User: The target is a PEGA domain-containing protein from the PVC group of bacteria. What is its binding site like?

Target sequence: MKKNTLAWAGLLTLLTAIFGCNYDDDDFDHNPPPGMGCIIVNNNTANDIRVFVNGIATNNTDDADWEAYDMKPGVYRVVLEERHGDRSYRDDIDVIENRRTILDVTTDAVRRDRYDVYLYFD

Starting 64-residue minibinder: FKVNLDLPEDDKEFVENMLNYLAEYGDEEDEEFVFDMIKEELADAGVSEGEIQKVIDDFLAAAQ

Backbone model:
């Protein structure tokens, strides 16, 4: 009788799909339009962040929140300014077609003059 | 406002955009931040401290 074989094969496929879903990298409810990328500033700090892209100001990223900025693929000079504080960040950031460039921003409670930025793509 | 330095165009564009932001939209908090950021950017690009200060002085004069 081969009927249990079909159910067993279906179970294996489901387990594979579950593991694929468990590799979920969708921490943010935003994806760039087709052919573009985006920068996501994820503000895990107590202060708002003013974001500049190539020296052009954008909306602030509120404390304990995130913002996304869609743009063509390329390299952008990103600046983060701590509002009502002294922290800053500056770097050249890659924006990749159909991917998100994530800046996870935290602070060191002892060092009041810098952000800790973890950059990754997903 | 235009920066008259022998720099890569990306560096000039960045500095000019930051200064123009300060002139048009910047608040009290932004002045120190923008000037400090520009000093770091220009120093990283190899501009002497005297030339950096001249850029800032020229901007302040133009903003009058």
């Amino acid at each position: 009788m081969k009927k249990n074989t079909l159910a067993w094969a279906g179970l294996l496929t489901l387990l594979t799909a579950i593991f694929g879903c468990n590799y979920d990298d969708d921490d943010f409810d935003h994806n760039p339009p087709p052919g573009m990328g985006c920068i996501i500033v994820n503000n895990n700090t107590a202060n708002d962040i003013r974001v500049f892209v190539n020296g052009i100001a954008t909306n602030n990223t509120d404390d304990a929140d995130w913002e996304a900025y869609d743009m063509k693929p390329g390299v952008y000079r990103v600046v983060l300014e701590e509002r009502h504080g002294d922290r800053s960040y500056r770097d050249d950031i890659d924006v990749i077609e159909n991917r998100r460039t994530i800046l996870d921003v935290t602070t060191d409670a002892v060092r009041r003059d810098r952000y800790d930025v973890y950059l990754y793509f997903d | 406002f235009k920066v008259n330095l022998d720099l890569p165009e990306d560096d000039k564009e960045f500095v000019e955009n930051m200064l123009n932001y300060l002139a048009e939209y910047g608040d009290e908090e932004d002045e120190e931040f923008v000037f400090d950021m520009i000093k770091e950017e220009l120093a990283d690009a190899g501009v002497s401290e005297g030339e950096i200060q001249k850029v800032i002085d020229d901007f302040l004069a133009a903003a009058q």

Model: The site is mostly beta strand, with adjoining loops, and mixes hydrophobic side chains with charged ones, especially arginines. Two binder helices lie against it. All structures and binding outcomes here are computed, not measured.

User: The first trial is Asp30Asn. In the binder's second helix, Asp30 forms a salt bridge with target Arg83 and sits near the like-charged Glu81. Gain, loss, or no real change in predicted binding?

Model: A loss. Asn30 only grazes Glu81, and both it and binder Asp27 lose their bridges to Arg83. That may outweigh any relief from repulsion in this design.

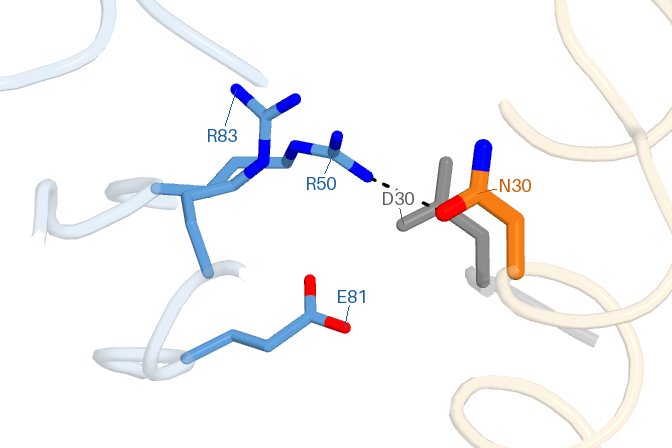
Asp30Asn beside target Arg50, Glu81 and Arg83, with the old side chain gray, the new one orange and target residues blue. Each close-up shows one of several predicted models, with close polar atoms joined by dashes; the discussion ignores those that don't recur across predictions.

User: Glu32, in the same helix, has no steady target contact. Is the predicted effect of Glu32Asp positive, negative, or null?

Model: Null. Asp32 keeps the charge and also stays clear of the target, so the starting design remains the current lead.

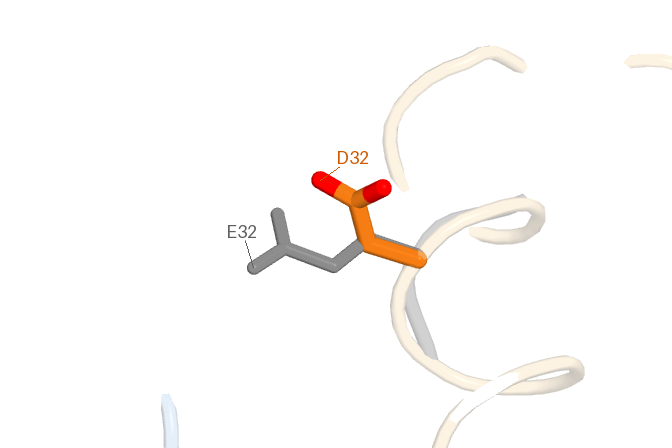
Glu32Asp, with no target residue close enough to draw.

User: Binder Lys39 also lacks a steady contact. Can I order Lys39Arg without expecting to lose binding?

Model: Yes, predicted binding holds steady. Arg39 makes no lasting contact either, and is not carried forward.

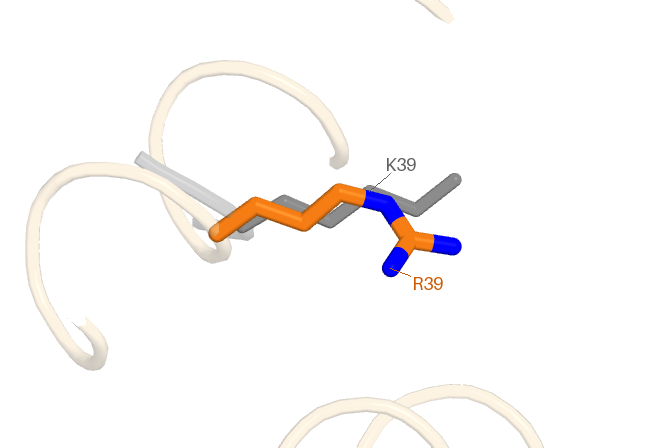
Lys39Arg, with no target residue in range.

User: In the first helix, Tyr21 hydrogen-bonds to target Arg50 and rests on Phe52 and Ala57. Which way does Tyr21Phe move predicted binding?

Model: Neither way, so the current lead stays. Phe21 loses the hydrogen bond but lies against all three residues, suggesting that the ring matters more than the hydroxyl.

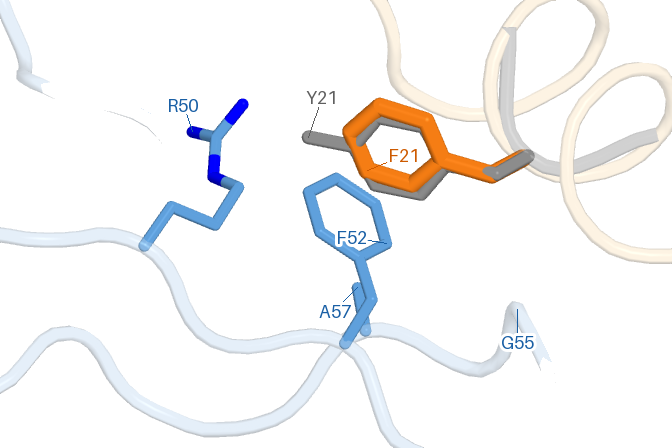
Tyr21Phe with target Arg50, Phe52, Gly55 and Ala57.

User: Glu41, in the second helix, forms salt bridges with target Arg77 and Arg90. Would Glu41Asn beat the current lead?

Model: Yes, by the predictions, and it becomes the current lead. Asn41 hydrogen-bonds to both arginines. A shorter, neutral side chain may fit better beside them, even at the cost of charge pairing.

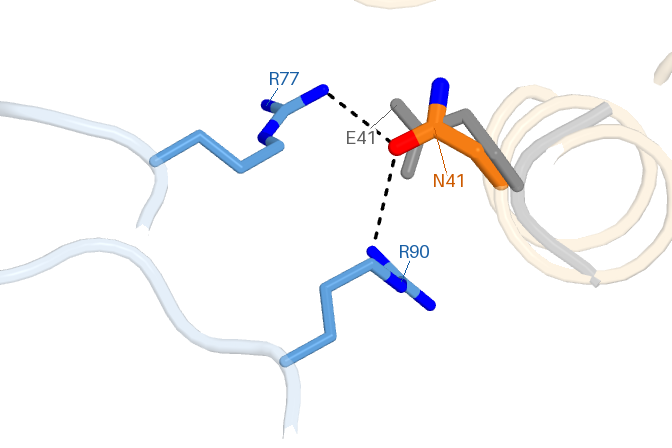
Glu41Asn with target Arg77 and Arg90.

User: Binder Asp30 still pairs with target Arg83, near Glu81. Does Asp30Asn hurt this current lead?

Model: No, predicted binding is essentially unchanged, and Asp30 stays. Asn30 just brushes both residues, and binder Glu29 loses a hydrogen bond to the backbone of target His84. The value of the Arg83 bridge seems to depend on the surrounding design.

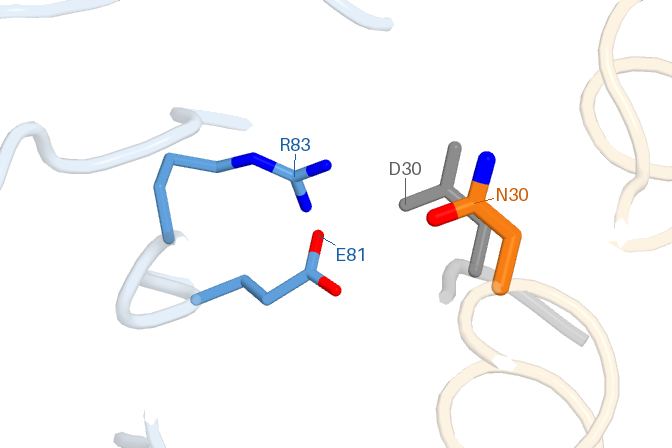
Asp30Asn with target Glu81 and Arg83.

User: Phe14, in the first helix, lies against target Asn54, Gly55, Arg77 and Val79. Say we build Phe14Val: gain, loss, or no real change?

Model: A predicted loss. Val14 reaches only Asn54 and Arg77, and binder Asp11 loses its salt bridge to Arg77. Valine is probably too small to cover this patch.

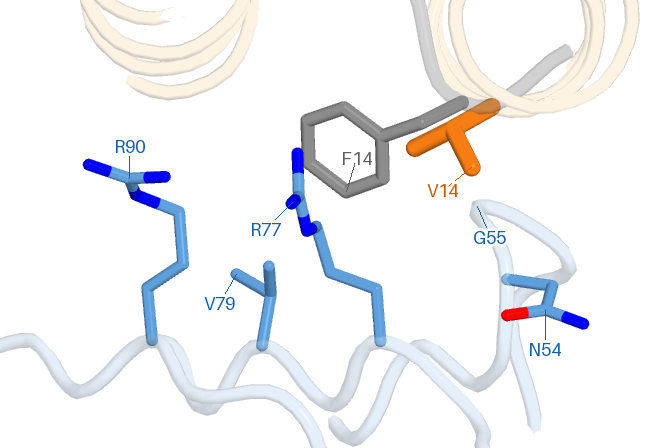
Phe14Val with target Asn54, Gly55, Arg77, Val79 and Arg90.

User: In the current lead, Tyr21 touches target Phe52 and Ala57, with no hydrogen bond to Arg50. Is the effect of Tyr21Phe now positive, negative, or null?

Model: Positive in the predictions, so it joins Glu41Asn in the current lead. Phe21 adds contact with Arg50, and binder Asp30 gains a salt bridge to that arginine. With the hydroxyl no longer bonding there, removing it may cost little and let Arg50 settle differently.

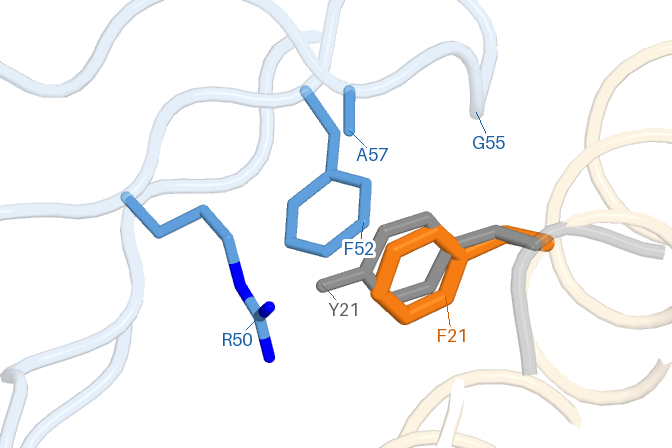
Tyr21Phe among target Arg50, Phe52, Gly55 and Ala57.

User: Asp11, in the first helix, forms a salt bridge with target Arg77. Can I order Asp11Ser without worrying about binding?

Model: No, predicted binding drops. Ser11 hydrogen-bonds to Arg77, while binder Met37 and Asn41 lose their contacts with target Arg90. The negative charge may help organize these neighboring arginines.

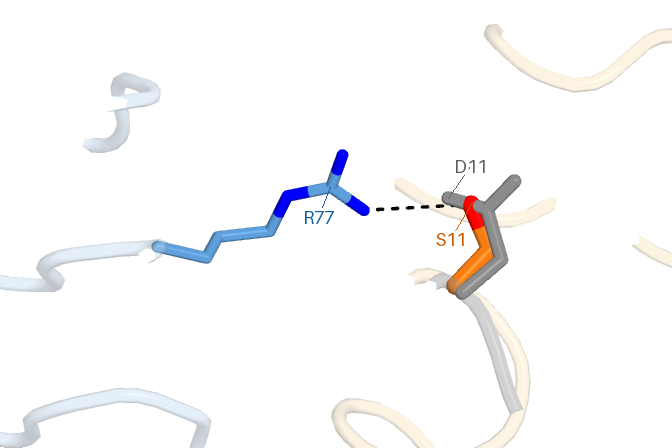
Asp11Ser with target Arg77.

User: Phe33, in the second helix, covers target Phe52, Val79, Glu81 and Ser88. Which way does Phe33Glu take binding?

Model: Sharply downward, as modelled. Glu33 keeps only the contact with Glu81, a like charge. Lost hydrophobic contact and added repulsion probably both count, despite a new salt bridge from binder Glu29 to target Arg83.

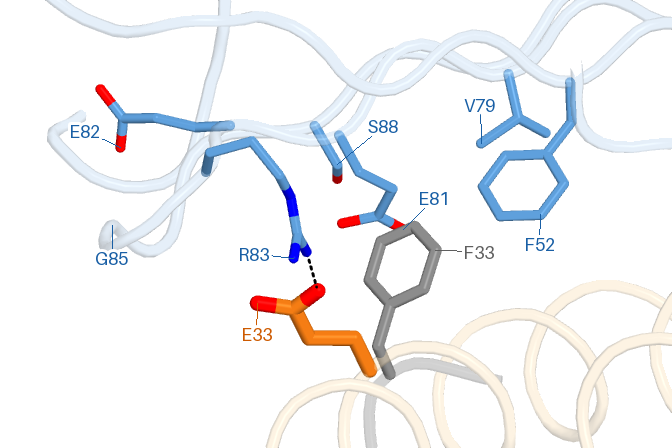
Phe33Glu with nearby target residues, including Phe52, Val79, Glu81 and Ser88.

User: Asn17, in the first helix, hydrogen-bonds to the backbone of target Asn54 and touches Gly55 and Ile56. Would Asn17Asp beat the current lead?

Model: No, it is predicted to fall far short. Asp17 still touches Gly55 and Ile56, but the hydrogen bond is gone. Asparagine's amide can donate to a backbone carbonyl and a carboxylate cannot, which likely explains the drop.

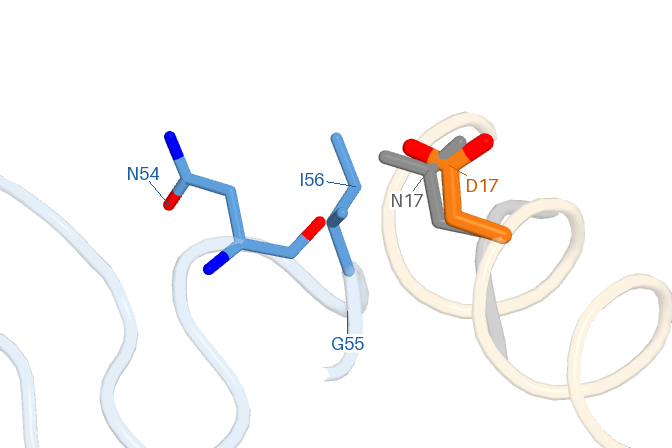
Asn17Asp with target Asn54, Gly55 and Ile56.

User: Starting again from Asn17 and its backbone bond, does the longer Asn17Glu substitution hurt?

Model: Yes, it hurts predicted binding, though less severely. Glu17 likewise keeps the contacts with target Gly55 and Ile56 and loses the bond. Extra reach apparently cannot replace a donor.

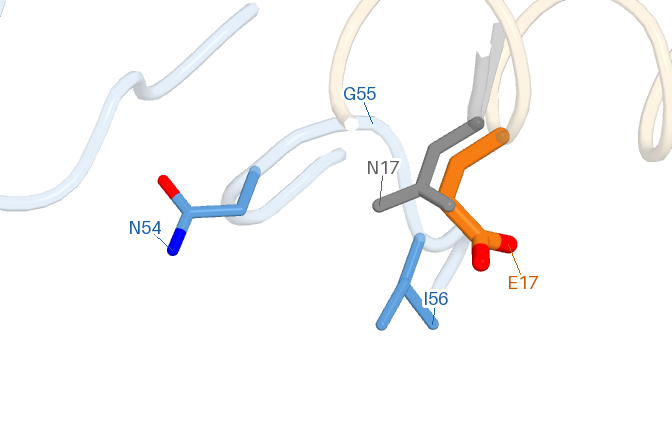
Asn17Glu with target Asn54, Gly55 and Ile56.

User: Lys12, in the first helix, has no steady target contact. Is Lys12Arg a gain, a loss, or no real change?

Model: A predicted gain, and it enters the current lead. Arg12 has no steady contact either, so the contacts do not explain the improvement.

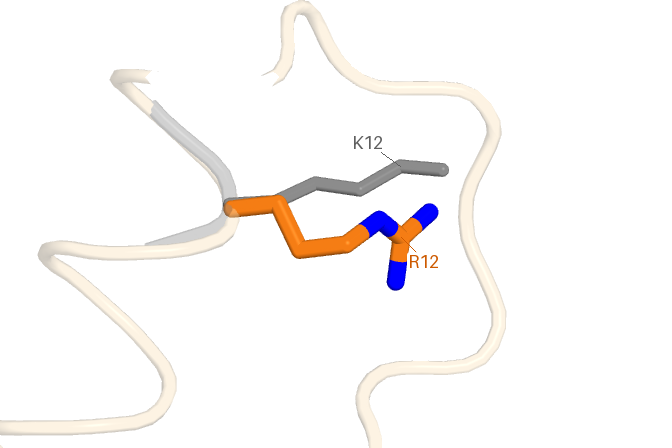
Lys12Arg, with no target residue near enough to show.

User: Binder Asn41 hydrogen-bonds to target Arg77 and Arg90. Is the effect of reverting it, Asn41Glu, positive, negative, or null?

Model: Strongly negative in the predictions. Glu41 restores both salt bridges, but binder Phe14 loses contact with target Arg90, and binder Phe33 with target Phe52. The longer side chain may disturb how the helices sit, consistent with the earlier preference for asparagine.

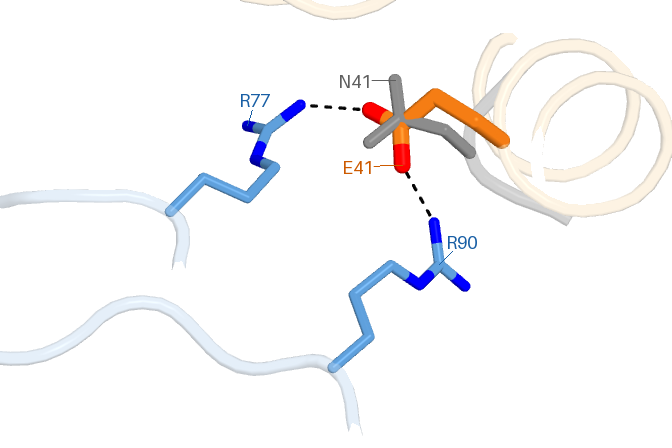
Asn41Glu with target Arg77 and Arg90.

User: Binder Phe21 lies against target Arg50, Phe52 and Ala57. Can I safely order Phe21Leu?

Model: No, predicted binding drops steeply. Leu21 keeps Phe52 and Ala57 but misses Arg50, and binder Phe14 and Met37 lose touch with target Arg90. Being hydrophobic seems insufficient without the reach and flat face of a ring.

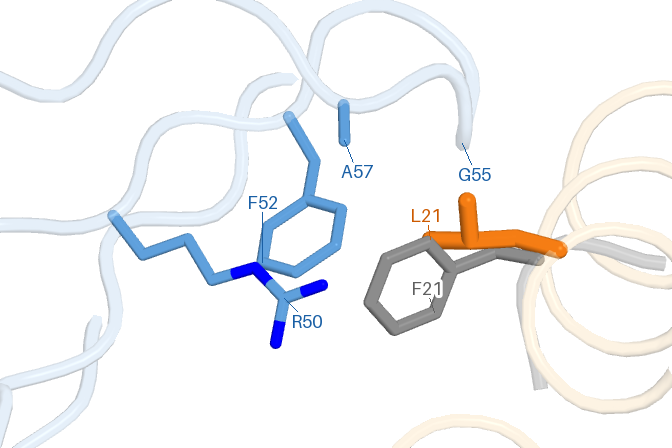
Phe21Leu with target Arg50, Phe52, Gly55 and Ala57.

User: With Arg12 now beside it, binder Asp11 still pairs with target Arg77. Which way does Asp11Ser move binding here?

Model: Downward again in the predictions. Ser11 hardly reaches Arg77, and binder Phe14, Met37 and Asn41 all lose contact with target Arg90. Both serine trials suggest that the charge supports more than its own salt bridge.

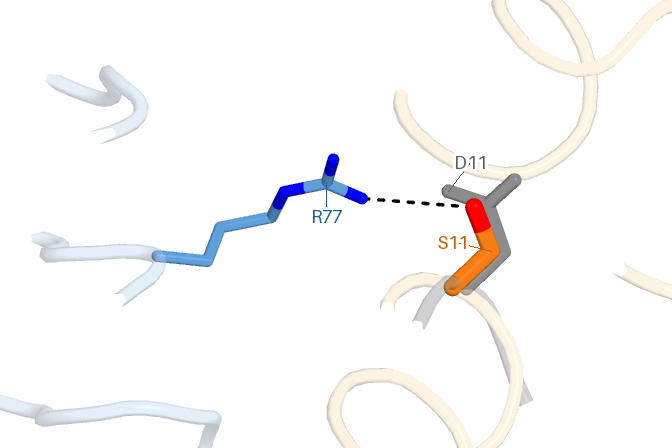
Asp11Ser beside target Arg77.

User: Phe21Asp puts an acid where the binder's ring meets target Arg50, Phe52 and Ala57. Would it beat the current lead?

Model: No, its predicted binding is far weaker. Asp21 forms no salt bridge with Arg50 and only skims target Gly55, Ile56 and Ala57. A short, charged side chain probably leaves the hydrophobic surface around Phe52 uncovered.

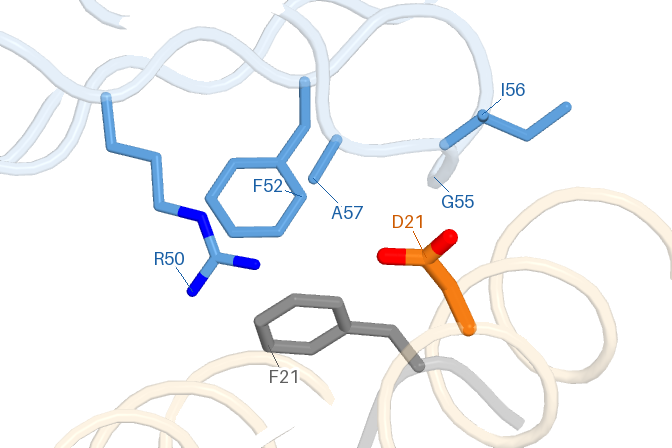
Phe21Asp with target Arg50, Phe52, Gly55, Ile56 and Ala57.

User: Which design is best overall?

Model: The one carrying Lys12Arg, Tyr21Phe and Glu41Asn. It is predicted to bind far better than the starting design, with a confidently modelled interface.

Final sequence: FKVNLDLPEDDREFVENMLNFLAEYGDEEDEEFVFDMIKENLADAGVSEGEIQKVIDDFLAAAQ

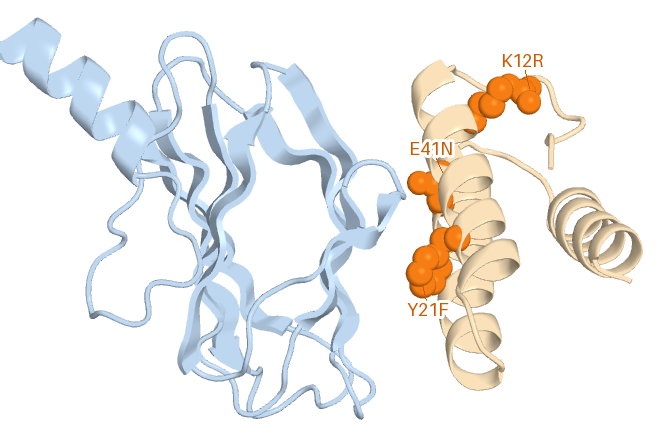
The final complex, with the target pale blue, the binder pale orange and side chains that differ from the start as orange spheres.

User: So what does this target want from a binder?

Model: The predictions favor aromatic rings at binder positions 14, 21 and 33, covering the surface around target Phe52 and Val79. At position 21, phenylalanine matches or beats tyrosine. Binder Met18 and Met37 also touch this surface, though neither is varied here.

The favored polar residues are specific: Asn17 for the backbone of target Asn54, Asp11 for target Arg77, and neutral Asn41 for target Arg77 and Arg90. Binder Asp10, Glu40 and Asp44 add untested salt bridges to those arginines. Binder Asp30 ends up paired with target Arg50, though its earlier value varies with the design. Arg12 is favored without an evident reason, while conservative substitutions at binder positions 32 and 39 make little difference.

The predictions argue against replacing the rings with smaller or acidic side chains, removing the charge at position 11, or placing acids at positions 17 and 41. Even on this arginine-rich site, an extra salt bridge can come with weaker predicted binding.